The target was a VapC family toxin from a type II toxin-antitoxin system of Deinococcus.

Target sequence: MKFLVDTNVISEMSKPQPEPSVARWLASTPLQDVALSVITLGELKRGILAAPNEQRRNKLQHWYDHTFLRLFEGRVLDLTPAVMDEWAWRYQAARTAGNTPASMDSLIAATAAAHGLTVVTRNESDFAPMQVNVLNLWKEK

The starting design was a helical minibinder of 63 residues: MSRMEKALEKLEEGLKNNAGFFRAFDVYMDVSIEKEGKPFSEEDEKLYEEMEKKIQEYIDKNK

A model of the two together, with the target as the first chain:
């Protein structure tokens, strides 16, 4: 595993016409190298529950249960004691520097740091306070 | 080609690389939801089983 993708990447992957740089990265990246945070699973599930149309909600739920979770089984990373220890150290350092991180993004960043992974995201600034490796596919050619 | 044969072809095309697997999964989900709503013919059941097989093979390759 090398990469921890956020919700923005998952959303882009589901589009009929994904951003070309994202599509190229996916085509050249072994999927075994791609992991998810449990935070990202929660965000996806919440988004499914918020869908206003019952037929759309049902389709998204089937996708989540019958394909998505099956594909990433074994590559969904938990908030373990080791992750939370990494989080506490980095979060407090960011606060001391006057740059309080967003709560959920800080946990994703700590997960990546604990596993030596690069966060793949559209929103580099959301992870900057945690001083983790970030790859923004939307800025690559 | 029948509608279900076209769906299987789209699913197979999507599974050729990691950039297309969401499209393939989308096809599989549309058929799965339709199956919940009404009985399939024997022919359509066989095509659905082939879709399931292709999906499982892709998942197994990428574990």
């Amino acid at each position: 595993m090398k990469f921890l993708v956020d919700t923005n990447v998952i959303s882009e992957m589901s589009k009929p016409q994904p951003e070309p740089s994202v599509a190229r990265w996916l085509a050249s990246t072994p999927l075994q190298d791609v992991a998810l945070s449990v935070i990202t699973l929660g965000e996806l599930k919440r988004g499914i529950l918020a869908a206003p149309n019952e037929q759309r909600r049902n389709k998204l739920q089937h996708w989540y249960d019958h394909t998505f979770l099956r594909l990433f089984e074994g590559r969904v990373l938990d908030l373990t004691p080791a992750v939370m220890d990494e989080w506490a150290w980095r979060y407090q350092a960011a606060r001391t520097a006057g740059n309080t991180p967003a709560s959920m993004d800080s946990l994703i960043a700590a997960t990546a740091a604990a596993h030596g992974l690069t966060v793949v995201t559209r929103n580099e600034s959301d992870f900057a306070p945690m001083q983790v490796n970030v790859l923004n596919l939307w800025k690559e050619k | 080609m029948s509608r279900m044969e076209k769906a299987l072809e789209k699913l197979e095309e999507g599974l050729k690389n990691n950039a297309g697997f969401f499209r393939a999964f989308d096809v599989y989900m549309d058929v799965s939801i339709e199956k919940e709503g009404k009985p399939f013919s024997e022919e359509d059941e066989k095509l659905y089983e082939e879709m399931e097989k292709k999906i499982q093979e892709y998942i197994d390759k990428n574990k």

The site on the toxin comprised helical and loop residues from two stretches, Ile10 to Gln32 and Asn58 to Arg75, and presented a mixture of nonpolar, polar and charged side chains. All structures and changes in binding were predicted by a model, and none was measured experimentally. Each round applied one or more mutations to the best design so far, termed the baseline.

The first round introduced F21M in helix 2 of the binder, and predicted affinity rose. The model had been unable to place the starting design reliably, but Met21 now lay against Leu31 and Leu71 of the target. A flexible nonpolar side chain may have fitted these leucines better than a rigid ring, although there was no dependable earlier pose for comparison. The mutant became the baseline.

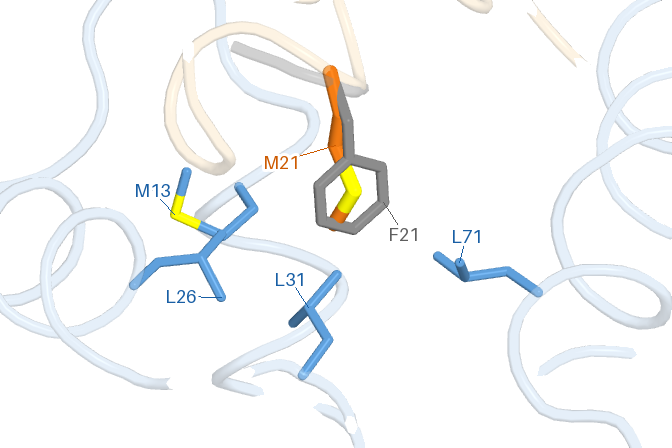
F21M with target residues Met13, Leu26, Leu31 and Leu71, showing the old side chain in gray, the new one in orange and the target's residues in blue. The close-ups each come from a single predicted structure, whose polar contacts are dashed; only those that persist from model to model count as bonds in the text.

With I59W, in helix 3, predicted binding was greatly reduced. Binder Ile59 had rested on Arg70 and Leu71 of the target, whereas the tryptophan variant had no well-defined binding mode. The indole was probably too large for the space that isoleucine occupied, and the mutation was discarded.

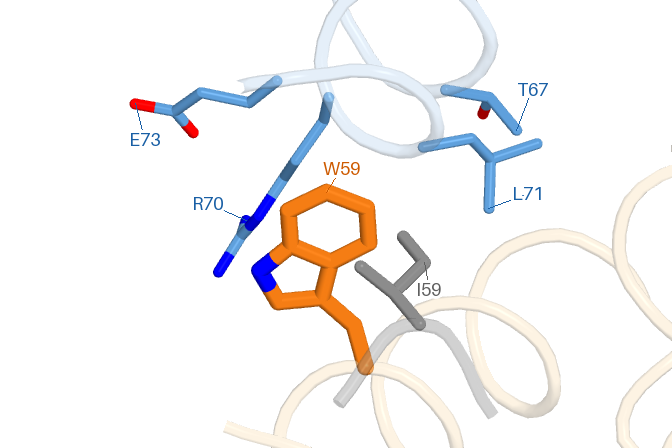
I59W beside target residues Thr67, Arg70, Leu71 and Glu73.

The next round combined S32L/Q56D, which the calculation strongly favored. In helix 2, Ser32 had contacted target His62, and Leu32 reached His66 as well. In helix 3, the hydrogen bond from Gln56 to target Arg70 became a salt bridge from Asp56. Binder Phe22 and Met29 also gained contacts with target Phe68 and His66, respectively, while Ile59 lost target Leu71. Both broader coverage of the histidine rings and charge pairing with the arginine plausibly helped, but their contributions could not be separated. Both mutations were carried forward.

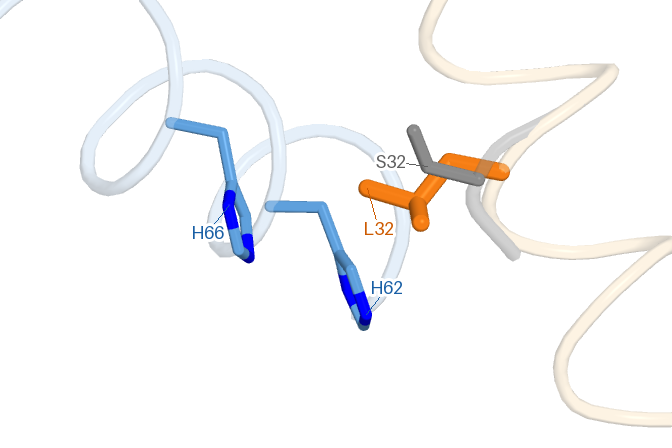
S32L with His62 and His66 of the target.

Y58A/K63E, near the binder's C terminus, made the design far less likely to bind, by the model. In the baseline, Tyr58 of helix 3 had only grazed target Leu31, and the terminal Lys63 had formed a salt bridge with target Glu73. The double mutant could not be positioned with confidence. Repulsion between the glutamates was a reasonable explanation, though removal of the aromatic ring may also have mattered. Neither mutation was kept.

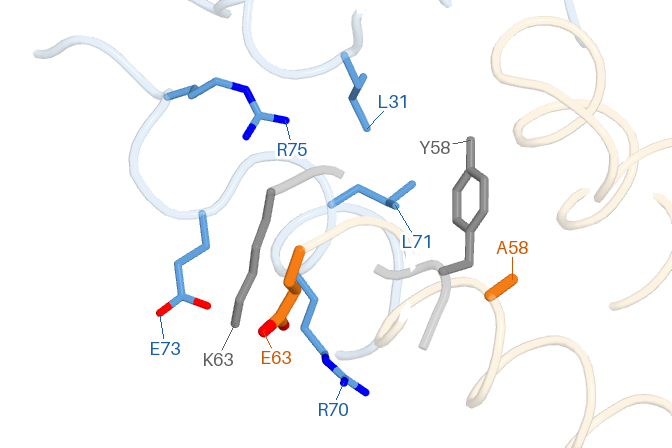
Y58A/K63E with target residues Leu31, Arg70, Leu71, Glu73 and Arg75.

When I33Y was made in helix 2, predicted affinity fell sharply. Ile33 had packed against target Lys59 and His62, but the tyrosine made only glancing contact with Asn58 and His62. Its long, flat side chain apparently could not settle where a compact branched one had, and isoleucine was retained.

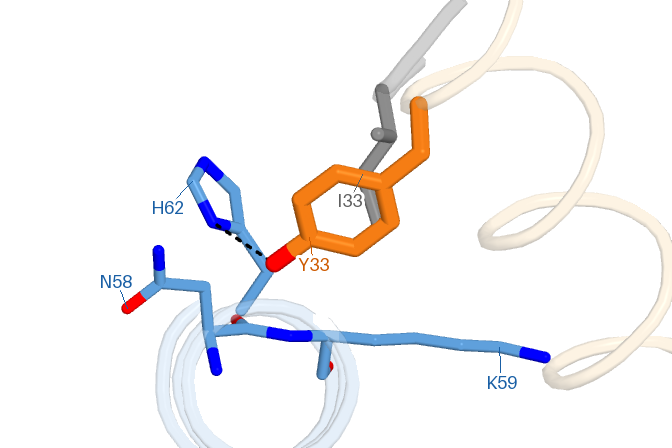
I33Y next to target residues Asn58, Lys59 and His62.

The helix 2 pair D26K/L32E underperformed in silico by a wide margin and was rejected. Binder Asp26 had formed a salt bridge with target Lys59, and Lys26 instead brought a positive charge close to it. Glu32 contacted and hydrogen bonded to target His62 but no longer reached His66. Binder Tyr28 also lost target Thr67, and Met29 lost both histidines. Charge repulsion and poorer nonpolar packing could each have contributed.

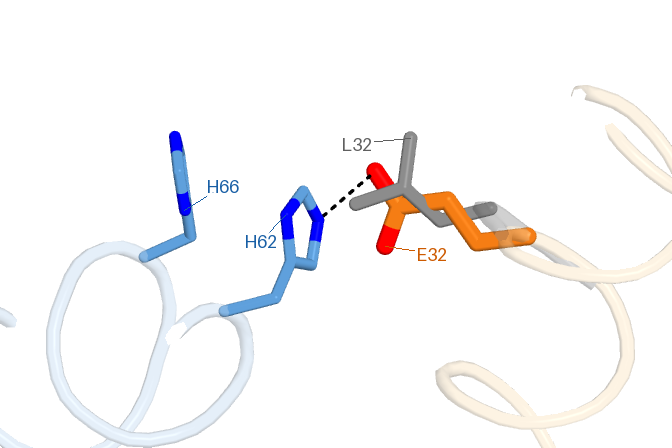
L32E with target residues His62 and His66.

E52K/Y58F, both in helix 3, improved predicted binding. Binder position 52 made no persistent contact with the target as either glutamate or lysine. Phe58 packed against target Leu31, which the tyrosine had merely brushed, while binder Phe22 gained target Ile10 and Tyr28 lost target Thr67. Closer nonpolar packing offered one explanation, but an indirect effect of the charge reversal could not be excluded. The pair entered the baseline together.

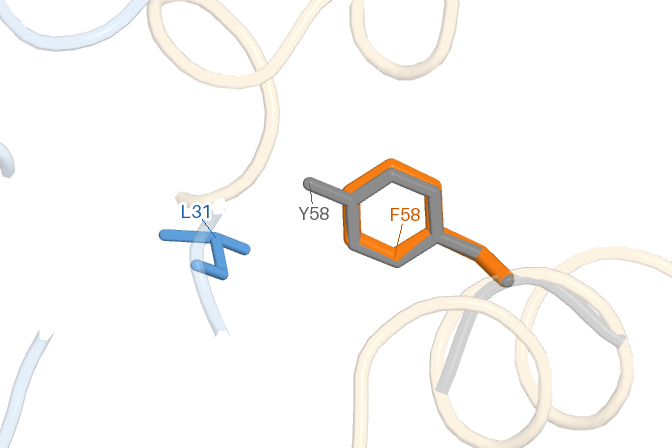
Y58F beside Leu31 of the target.

The following round shortened a helix 2 side chain through M29A, and predicted affinity rose. Met29 had spread across target Lys59, His62, Trp63 and His66, whereas Ala29 touched only His62 and Trp63. Around it, however, binder Tyr28, Asp30 and Ile33 gained contacts with target Thr67, Lys59 and Asn58, respectively, although Phe25 lost target Trp63. This suggested that a small, nonpolar residue with high helix propensity allowed its neighbors to seat more closely. Ala29 was adopted.

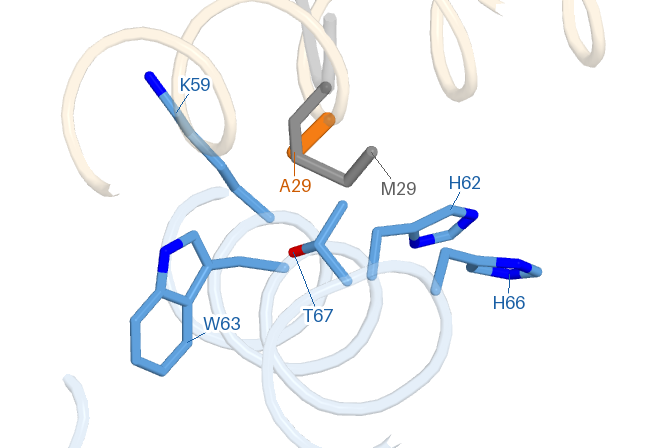
M29A among target residues Lys59, His62, Trp63, His66 and Thr67.

R23L/A29D, also in helix 2, was heavily disfavored by the calculation. Arg23 had skimmed the target loop at Lys15, Pro16 and Pro18, and Leu23 found no lasting contact. Asp29 kept target Trp63 but lost His62. Binder Ile33, Glu36 and Ile59 lost packing on target Asn58, His62 and Thr67, respectively, while Met21 gained target Leu26 and Ile59 gained Leu71. A carboxylate pressed against tryptophan was probably costly to desolvate, though the round did not isolate that effect. The baseline stood.

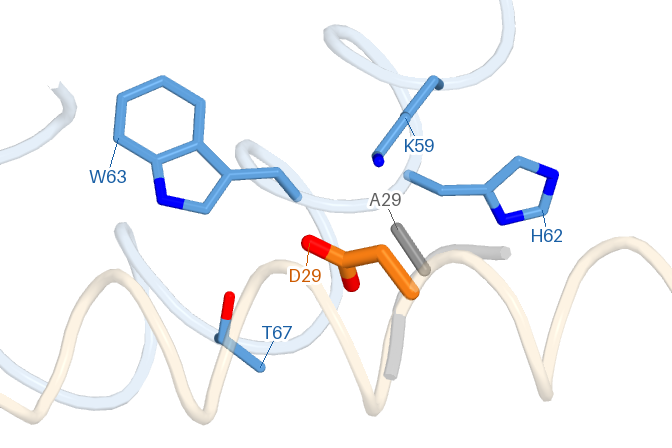
A29D with target residues Lys59, His62, Trp63 and Thr67.

After L11I, predicted binding was essentially unchanged. This binder position lay in helix 1, and neither isomer engaged the target consistently, as expected for a conservative exchange away from the interface. Leu11 remained.

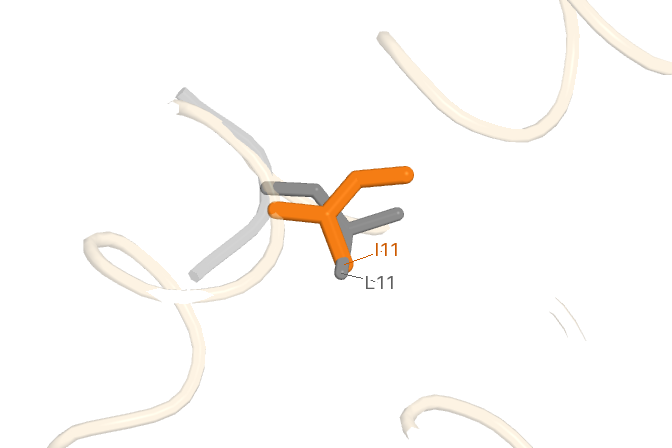
L11I in the binder, with no target residue near enough to be drawn.

Under L32K/I55E, predicted affinity fell steeply. In helix 2, Lys32 kept target His62 but gave up His66. In helix 3, Ile55 had lightly touched target Thr67 and Arg70, and Glu55 packed against and hydrogen bonded to Thr67. Binder Ala29 exchanged target His62 and Trp63 for Lys59, Tyr28 lost target Thr67, and Ile59 gained target Leu71. Both charged replacements of Leu32 had thus lost His66, suggesting a preference for a nonpolar residue, although neither was tested alone. The pair was dropped.

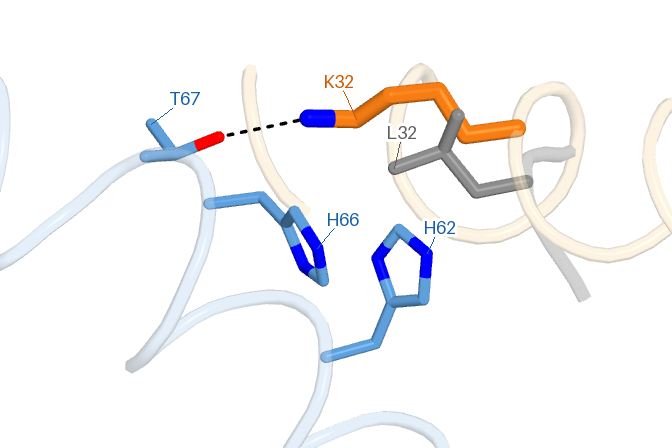
L32K alongside target residues His62 and His66.

A29M/N62K reduced predicted binding and was not retained. Met29 recovered its broad footprint on the target, but the contacts that binder Tyr28, Asp30 and Ile33 had gained with alanine disappeared. In helix 3, Lys62 preserved the asparagine's contact with target Leu31 and backbone hydrogen bond to Arg75, and both it and Ile59 gained target Leu71. The reversal of the earlier pattern pointed to methionine as the likely liability, leaving the lysine's own effect unresolved.

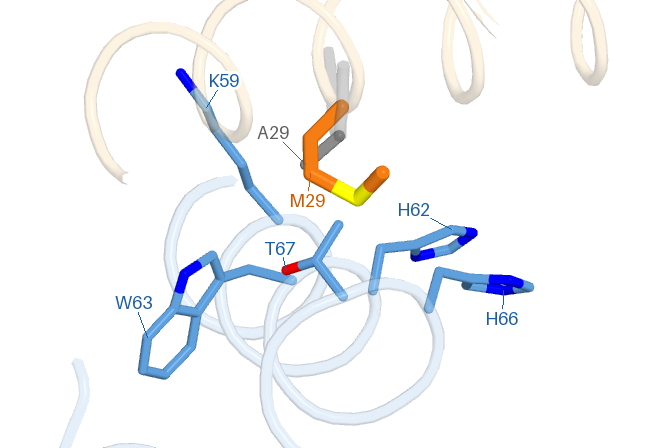
A29M with target residues Lys59, His62, Trp63, His66 and Thr67.

N18F, early in helix 2, left the design less likely to bind, by the model. Asn18 had hydrogen bonded to the target backbone at Leu26 and Thr29 while packing against Leu26 and Leu31. Phe18 kept that packing and extended it to target Val34 and Phe72, but could not form the hydrogen bonds. Binder Ala19 shifted from target Ala23 to Leu26 and Ala27, and Phe22 and Ala29 lost target Phe68 and His62, respectively. The added nonpolar surface seemingly did not repay these losses, and Asn18 was kept.

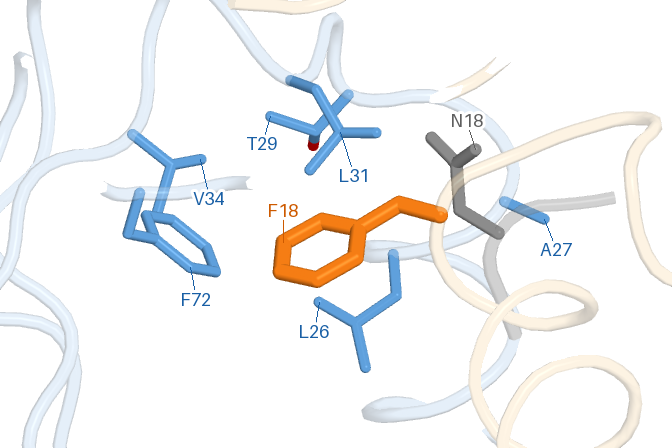
N18F among target residues Leu26, Ala27, Thr29, Leu31, Val34 and Phe72.

The helix 2 mutations R23K/I33V performed on a par with the baseline in silico and were not adopted. Lys23 kept only a faint contact with the target loop, at Pro16, and Val33 held target Lys59 and His62 but lost Asn58. Binder Glu36 gained a hydrogen bond to that asparagine, Ala19 gained target Ala27, and Ala29 traded target His62 for Lys59. Unlike tyrosine, valine appeared to preserve the important packing at position 33.

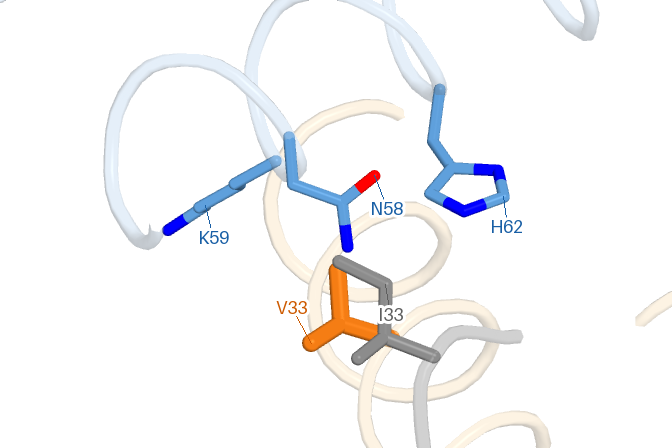
I33V beside target residues Asn58, Lys59 and His62.

R23K was then tested alone, and predicted affinity held steady. Lys23 hydrogen bonded to the backbone of target Pro16, in the loop that arginine had only skimmed. Such a peripheral bond may have offered little over hydration by water, and Arg23 stayed.

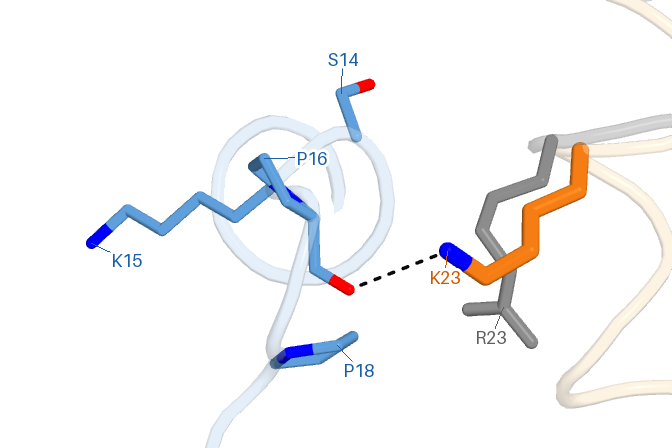
R23K with target residues Ser14, Lys15, Pro16 and Pro18.

D30G/F58Y was neither favored nor disfavored by the calculation, so the baseline was retained. In helix 2, Gly30 lost the aspartate's salt bridge with target Lys59 and scarcely contacted it, but binder Asp26 gained packing on that lysine, perhaps in compensation. In helix 3, Tyr58 lay on target Leu31 as phenylalanine had. Unless opposing effects cancelled, the Asp30 salt bridge was dispensable and either aromatic residue served at position 58.

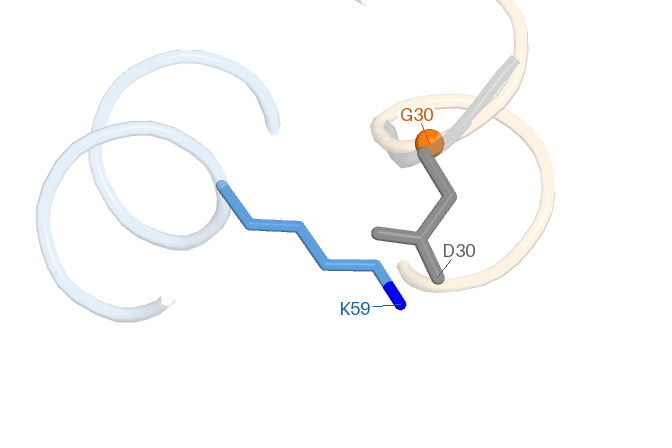
D30G next to Lys59 of the target.

The best design overall therefore carried F21M/M29A/S32L/E52K/Q56D/Y58F. It had a confidently modelled interface, and its predicted binding was greatly improved over the start.

Final sequence: MSRMEKALEKLEEGLKNNAGMFRAFDVYADVLIEKEGKPFSEEDEKLYEEMKKKIDEFIDKNK

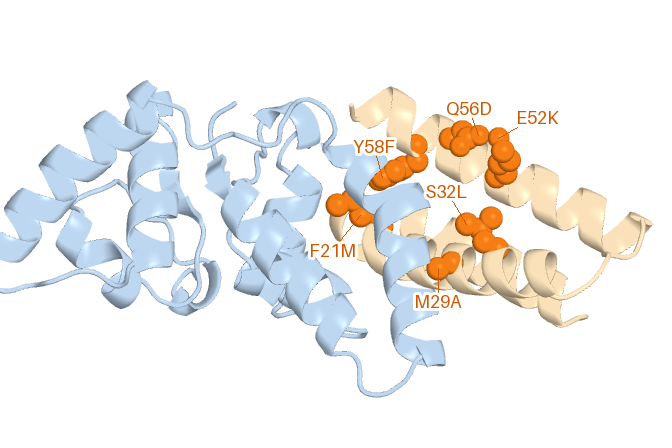
The whole final complex, with the target in pale blue, the binder in pale orange and side chains that differ from the start as orange spheres.

Taken together, the predictions favored a binder whose helix 2 supplied most of the interface. Its nonpolar center placed Met21 on target Leu31 and Leu71, Phe22 on target Ile10, Met13, Ser14, Trp63 and Phe68, and Phe25 on target Thr67 and Leu71, although neither phenylalanine was varied. Along the target helix from Asn58 to His66, the model preferred a small nonpolar residue at binder position 29, leucine at 32 and a compact branched side chain at 33. Helix 3 added an aromatic ring at 58 against target Leu31 and isoleucine at 59 against target Thr67 and Arg70.

Around this center, the favored designs kept Asn18 for hydrogen bonding to the target backbone and matched the target's charges, with binder Asp26 facing Lys59, Asp56 facing Arg70 and Lys63 facing Glu73. The calculation disfavored the aromatic replacements tried at binder positions 18, 33 and 59, and preferred methionine to phenylalanine at 21. On the less direct evidence of paired mutations, it also argued against charges at 29 and 32 and against charge reversal at 26 and 63. A larger side chain that touched more of the target was not necessarily predicted to bind better, particularly when its neighbors lost their own contacts.